Engineer: A lone tryptophan marks this largely helical site on a TerB family tellurite resistance protein from a Flavobacteriales bacterium.

The target is: MEFSENREERIAILTMLTHVSDMDGNIDEREELLIRSIAIKLNIDEQTTDDILSGTLSAEIKAPTDEWDRIPYFQMCVMASGVNGDFNEKETLYCKRLGMRLGLRDATLDKAIELFKQYYPKSVPLDLLKKTFQVNHN

The starting minibinder, 85 residues long, is: MKKKKKKKKKKKSKKERLKELAEFIEELLEVFRKIWEVLNEIEKELKKNKDVKKEFKRFVVILKRLLKELEIEVKKVLKKVKKKL

Backbone model:
């Protein structure tokens, strides 16, 4: 497997698993060891794994440069972060910070997050999301 | 004299610790299933949309493949833990 071709995907998977596994805000030693074993299987270096476990690297996931790709990318990340939660205050703030890094406006993000909650576990139709971001583009 | 508090740290037997690990692994596998469903939903929307670039569509396909490969490996670990119970 060519690591440079799949590095972003490998990091994204580990990041998603780490966020969901932190259900009570703390990962005990056994759970951390399992996560690190998964990181080794994914051929992710120890420093990158440390960054993910500390929550640092989630801000480093490179956003698609194409505007149309950013919207479904955002939805994917938001839906993945919410698989075990009910979009509490922490998860809502994470989603807003991610959306702002993707270039989406704060007021638009509130409306989009409500749509994600309404449709979950189904995706929000992309045409509706595009309309939401265009209408609230301030 | 807090010697009694040190003994409370060792209440759990090896069997109980293995049981808790097995339960955590089962919860992790359920997370894999839920993320798999998220990726399926995203993939459906990507197919409907001409503006999404092929590179991002392929990114999602690769995520699904990696998640499935991980699931196989994690299930092997679960089997080993359950055999020790």
């Amino acid at each position: 497997m060519e690591f440079s071709e799949n590095r972003e995907e490998r990091i994204a998977i580990l990041t998603m698993l780490t966020h969901v596994s932190d259900m009570d805000g703390n990962i005990d030693e056994r759970e951390e060891l399992l996560i690190r074993s998964i990181a080794i299987k994914l051929n992710i270096d120890e420093q990158t794994t440390d960054d993910i476990l500390s929550g640092t690297l989630s801000a480093e996931i490179k956003a698609p440069t194409d505007e149309w790709d950013r919207i479904p990318y955002f939805q994917m990340c938001v839906m993945a972060s919410g698989v075990n939660g009910d979009f509490n205050e922490k998860e809502t703030l994470y989603c807003k910070r991610l959306g702002m890094r993707l270039g989406l406006r704060d007021a638009t993000l509130d409306k989009a997050i409500e749509l994600f909650k309404q449709y979950y576990p189904k995706s929000v139709p992309l045409d509706l999301l595009k309309k939401t971001f265009q209408v609230n583009h301030n | 004299m807090k010697k009694k508090k040190k003994k409370k740290k060792k209440k759990k037997s090896k069997k109980e610790r293995l049981k808790e690990l097995a339960e955590f692994i089962e919860e992790l596998l359920e997370v894999f299933r839920k993320i798999w469903e998220v990726l399926n939903e995203i993939e459906k929307e990507l197919k409907k949309n001409k503006d999404v670039k092929k590179e991002f569509k392929r990114f999602v396909v690769i995520l699904k493949r990696l998640l499935k490969e991980l699931e196989i490996e994690v299930k092997k670990v679960l089997k080993k833990v359950k055999k020790k119970l």

Analyst: Every structure and outcome here is computed, and none comes from a binding measurement. Swaps are always in the binder, and the partners they touch belong to the target.

Engineer: Phe59, in the second helix, rests against target Glu8 and Glu9. With Phe59Lys alone, does binding stay the same?

Analyst: No, predicted binding falls sharply, and no reliable pose emerges. Despite the acidic neighbours, this position probably needs a nonpolar side chain.

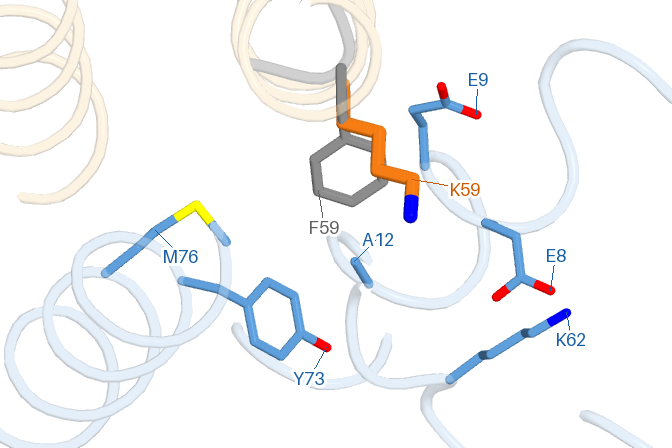
Phe59Lys near target Glu8 and Glu9, with the old side chain gray, the new one orange and target residues blue. Throughout, dashed lines are the polar contacts of just the one model drawn; the text goes by what most predictions agree on, which may be fewer bonds.

Engineer: Glu45 touches target Pro125 and hydrogen-bonds to Leu126's backbone, while Phe56 meets Asp69, Pro72 and Tyr73. Is Glu45Lys+Phe56His better or worse?

Analyst: Far worse in the prediction, with no trustworthy placement. Either the charge reversal or the smaller, more polar ring could be responsible.

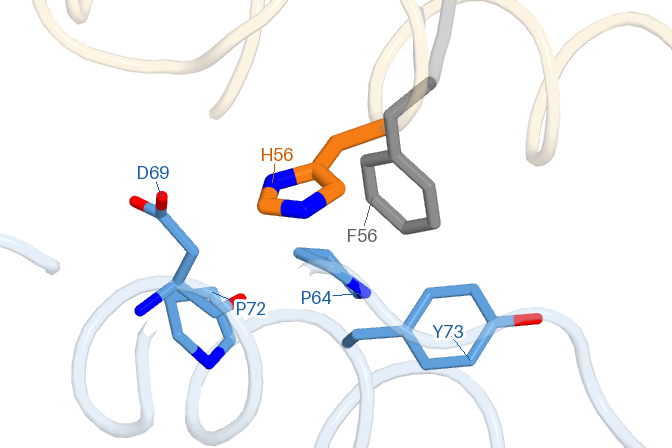
Phe56His beside target Asp69, Pro72 and Tyr73.

Engineer: Ile35, in the first helix, contacts target Met16. Is Ile35Lys a gain or a loss?

Analyst: Neither, as modelled, so we keep the starting design. The binder shifts, and lysine reaches target Ser21 and Leu34 and pairs with Glu31, perhaps offsetting lost packing.

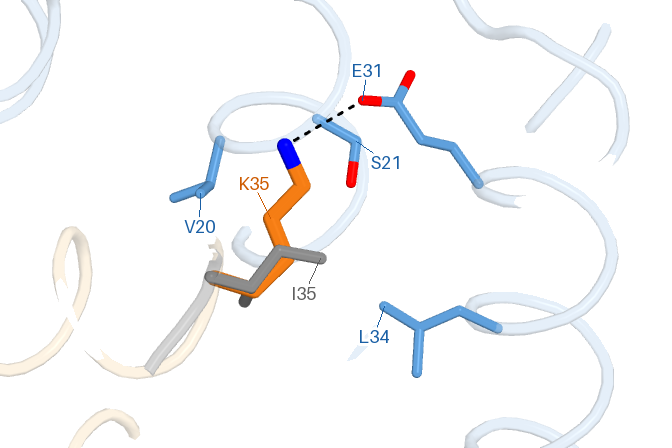
Ile35Lys near target Ser21, Glu31 and Leu34.

Engineer: Further along, Val38 touches target Met79, and Ile42 touches Gln75 and Met76. Does Val38Trp+Ile42Thr leave binding unchanged?

Analyst: No, computed binding plunges and the pose becomes uncertain. Tryptophan may crowd the methionines, or threonine may cover them poorly.

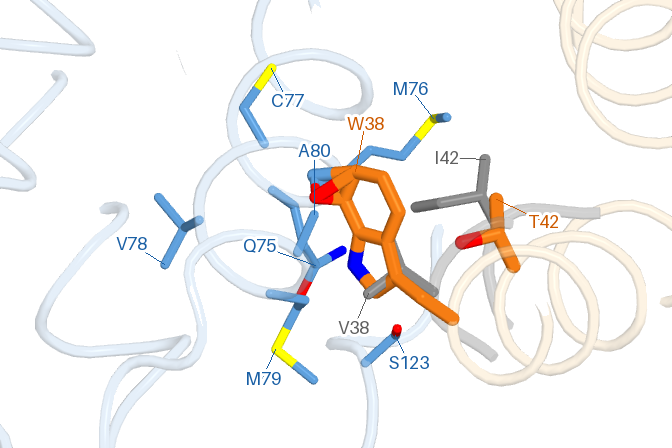
Val38Trp+Ile42Thr against target Gln75, Met76 and Met79.

Engineer: Phe32 and Leu67, one on each helix, contact target Leu17 and Ile13 respectively. Is Phe32Trp+Leu67Phe worth ordering?

Analyst: It is predicted to bind far worse, without a dependable pose. Both swaps add bulk, which this hydrophobic patch may not accommodate.

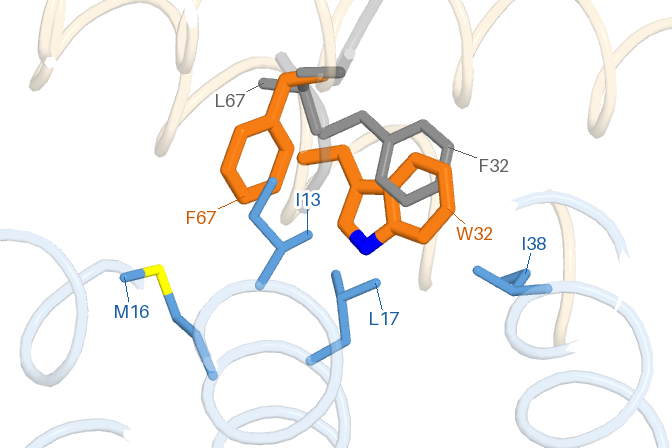
Phe32Trp+Leu67Phe around target Ile13 and Leu17.

Engineer: Leu66, in the second helix, lies against target Glu9 and Arg10. Does Leu66Arg help or hurt?

Analyst: It brings a large predicted loss and no clear placement. Repulsion from target Arg10 or lost nonpolar packing could explain that.

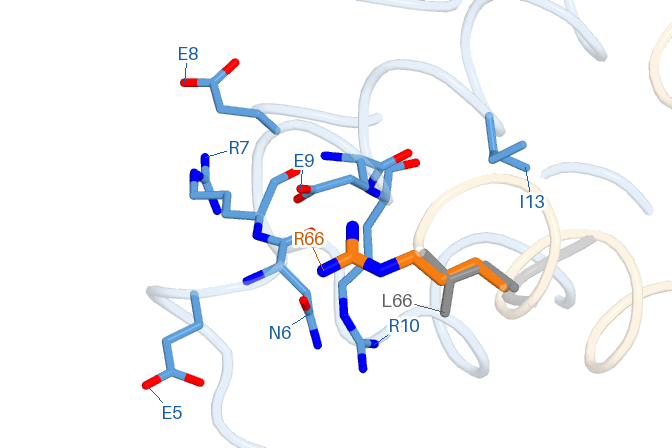
Leu66Arg near target Glu9, Arg10 and Ile13.

Engineer: Lys2 has no steady partner. Lys53, in the connecting loop, salt-bridges to target Asp66 and bonds through its backbone to Asp69. Is binding the same with Lys2Gly+Lys53Ser?

Analyst: No, predicted binding increases, making this the best design so far. Gly2 stays unengaged, while Ser53 keeps the backbone bond and trades the bridge for another hydrogen bond to Asp69. That may steady the loop, though neither swap is isolated.

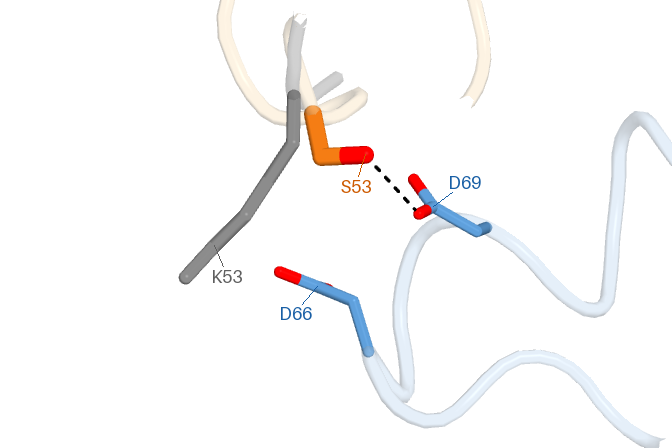
Lys53Ser beside target Asp66 and Asp69.

Engineer: On that design, Leu70 in the second helix touches target Ile38 and Leu42. Does Leu70Val bind better or worse?

Analyst: Worse, as computed. Valine keeps both partners and binder Val74 reaches Ile38, but the shorter side chain probably fits less snugly.

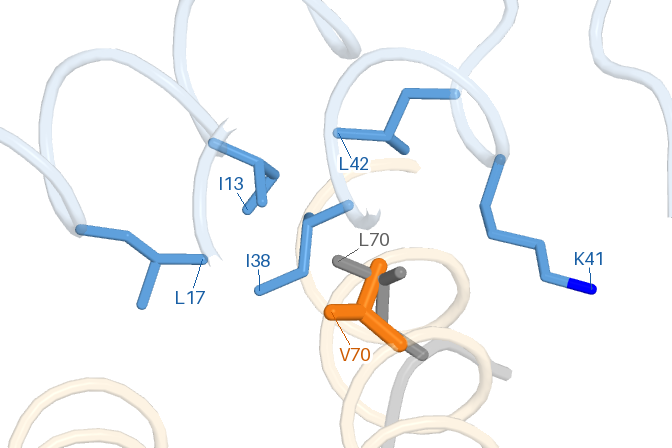
Leu70Val against target Ile38 and Leu42.

Engineer: Loop residue Asn49 leans on target Leu126. Is Asn49Asp a gain or a loss?

Analyst: A large predicted loss on this design, leaving the pose unresolved. The new charge may sit badly near target Asp127, but Lys130 is also close, so the cause is uncertain.

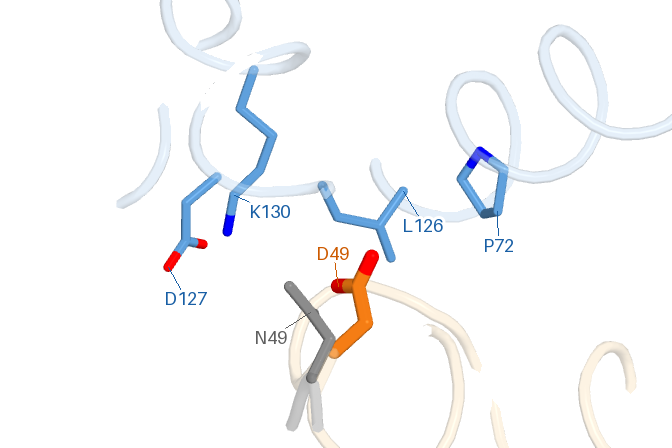
Asn49Asp near target Leu126, Asp127 and Lys130.

Engineer: In the first helix, Glu20 pairs with target Arg30 and Leu46 covers Pro72. Does binding hold with Glu20Ala+Leu46Arg?

Analyst: No, modelled binding drops steeply. The binder moves, and neither new residue finds a lasting partner. Either lost contact could matter.

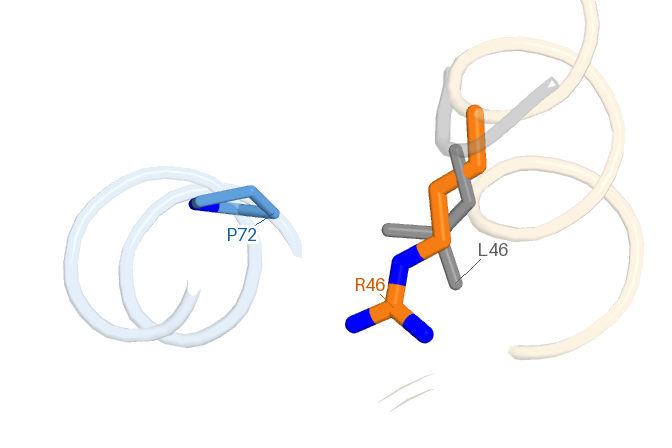
Leu46Arg beside target Pro72.

Engineer: Ser53 bonds to target Asp69, Leu63 contacts Glu9, Ile13 and Met76, and Glu73 pairs with Lys41. Should I order Ser53Glu+Leu63Gln+Glu73Lys?

Analyst: Expected binding is far worse, with no credible pose. Two swaps bring like charges together and the third makes a hydrophobic contact polar, so any could contribute.

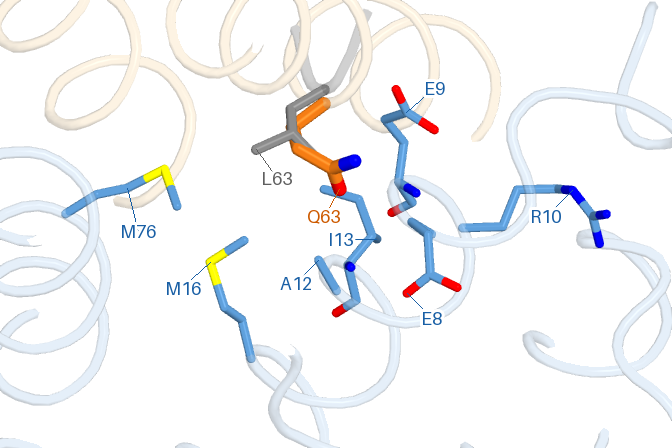
Leu63Gln among target Glu9, Ile13 and Met76.

Engineer: Loop residue Val52 only grazes target Trp68, Asp69, Pro72 and Leu126. Is Val52Ala a gain or a loss?

Analyst: A heavy loss, the prediction says. Alanine just brushes Asp69, and the pose changes. Valine may fill a space that positions the loop, despite its light contacts.

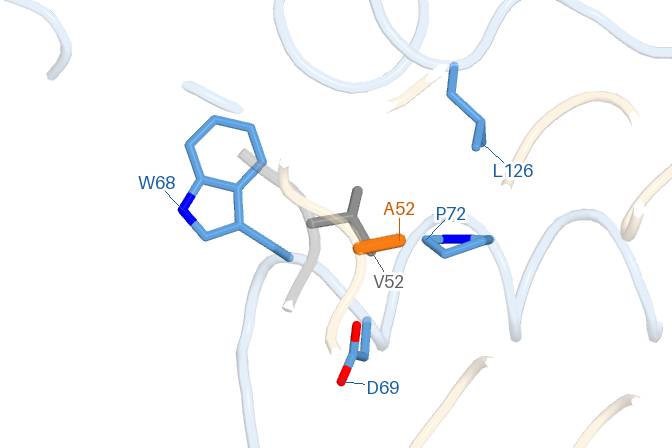
Val52Ala amid target Trp68, Asp69, Pro72 and Leu126.

Engineer: Glu41, in the first helix, touches target Lys122 and bonds to Ser123's backbone. Does Glu41Gln alone preserve binding?

Analyst: No, predicted binding decreases. Glutamine keeps the bond and meets target Met79 in a shifted pose. Losing the negative charge near Lys122 may be the cost.

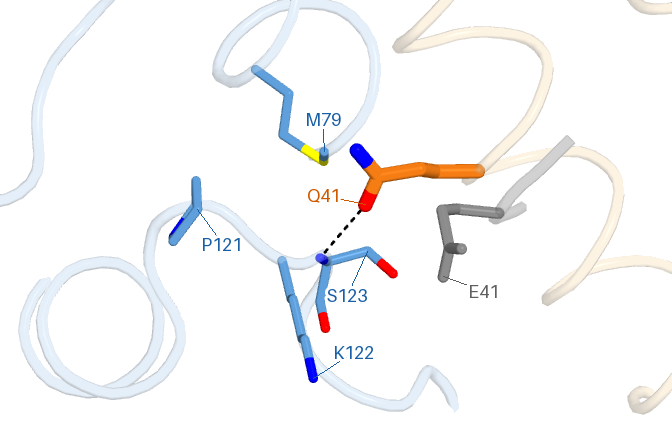
Glu41Gln near target Met79, Lys122 and Ser123.

Engineer: Glu41Gln+Leu70Phe also replaces the leucine lying on target Ile38 and Leu42. Is it better or worse than the best design so far?

Analyst: Worse, as modelled. The binder shifts, Gln41 keeps its hydrogen bond, and Phe70 touches Ile38 but loses Leu42. The ring apparently fails to rescue the glutamine swap.

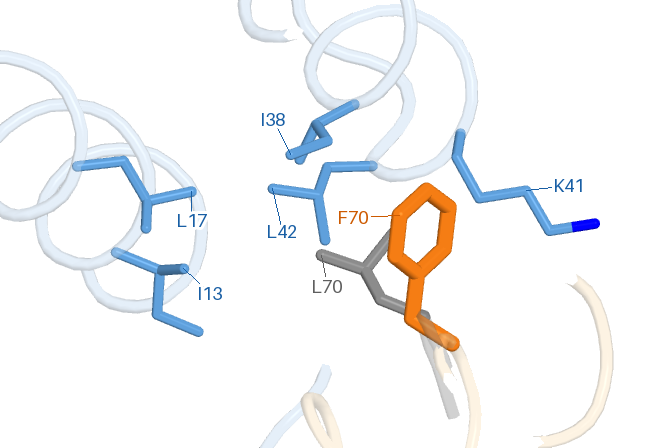
Leu70Phe beside target Ile38 and Leu42.

Engineer: Leu28, in the first helix, contacts target Leu34. Does Leu28Ile+Leu70Phe gain or lose binding?

Analyst: It is a predicted loss. Ile28 retains Leu34, while Phe70 meets target Ile38 and Lys41. Leucine seems to suit position 70 better, though phenylalanine's own effect isn't isolated.

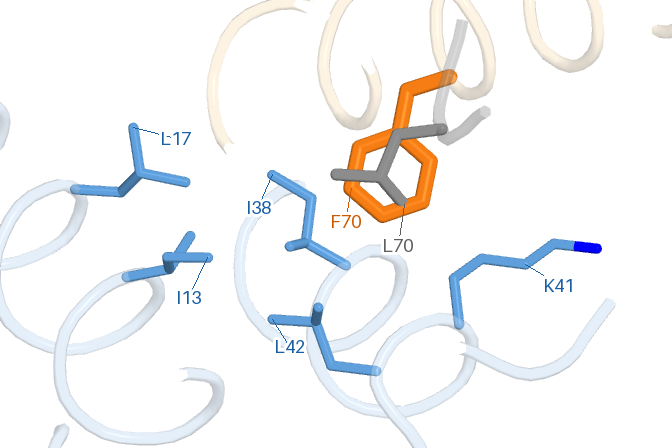
Leu70Phe near target Ile38, Lys41 and Leu42.

Engineer: Back at Phe59, against target Glu8 and Glu9, does Phe59Met leave binding the same?

Analyst: No, computed binding rises, and this becomes the best design so far. In a shifted pose, methionine touches target Glu9, Ala12, Ile13 and Met16. Its flexible, uncharged chain probably enters a hydrophobic patch less suited to a rigid ring or lysine.

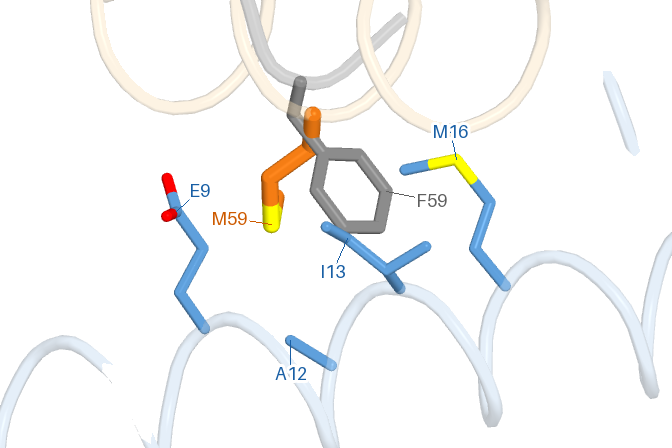
Phe59Met against target Glu9, Ala12, Ile13 and Met16.

Engineer: From there, first-helix residues Lys34 and Leu39 touch target Val83 and Met76 respectively, and Asn49 touches Leu126. Is Lys34His+Leu39Val+Asn49Asp better or worse?

Analyst: Better; predicted binding improves, and all three are kept. His34 hydrogen-bonds to target Ala80's backbone, Val39 skims Met76, and Asp49 keeps Leu126 and salt-bridges to Lys130 despite nearby Asp127. The changed pose or companion swaps may explain why aspartate is now tolerated, but no single swap earns the credit.

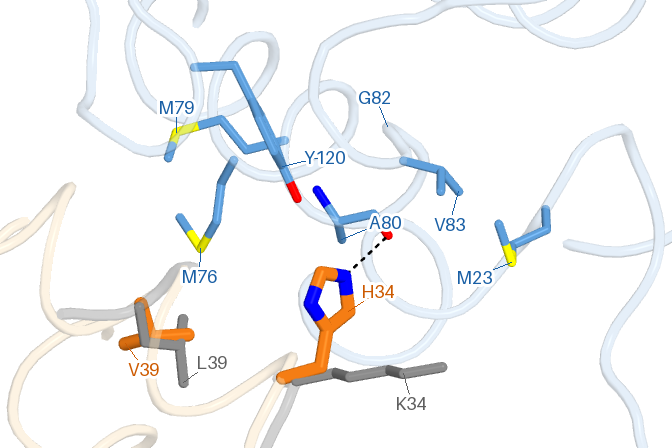
Lys34His+Leu39Val near target Met76, Ala80 and Val83.

Engineer: Which design is best overall?

Analyst: The one carrying Lys2Gly+Lys34His+Leu39Val+Asn49Asp+Lys53Ser+Phe59Met. It is predicted to bind far better than the start, with a confidently modelled interface.

Its sequence is: MGKKKKKKKKKKSKKERLKELAEFIEELLEVFRHIWEVVNEIEKELKKDKDVSKEFKRMVVILKRLLKELEIEVKKVLKKVKKKL

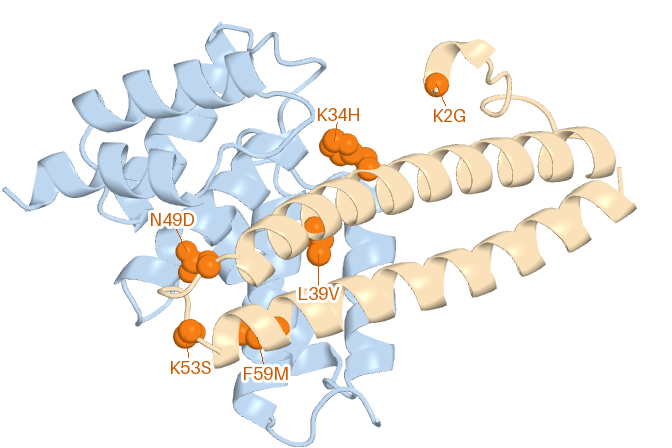
The final complex, with the target pale blue, the binder pale orange and side chains that differ from the start as orange spheres.

Engineer: So what does this target want from a binder?

Analyst: The predictions favor fitted nonpolar side chains on both helices. Binder Met59 and Leu63 cover the patch around target Ile13, Leu66 and Leu70 meet Ile38, Val38 and Ile42 lie over Met76, and Leu46 and Phe56 cover Pro72.

In the loop near target Trp68, they favor valine at binder position 52 and a small hydrogen-bonding serine at 53, facing Asp69. Acids suit the edges: binder Asp49 and Asp51 pair with target Lys130, Glu69 and Glu73 pair with Lys41, and Glu45 bonds to Leu126's backbone. Aspartate at 49, however, depends on its surroundings.

They argue against positive charge at binder positions 59 and 66, shrinking Val52 or Leu70, and neutralizing Glu41. Less certainly, because those swaps come in combinations, they also discourage extra aromatic bulk in the hydrophobic contacts and charge reversals at the edges.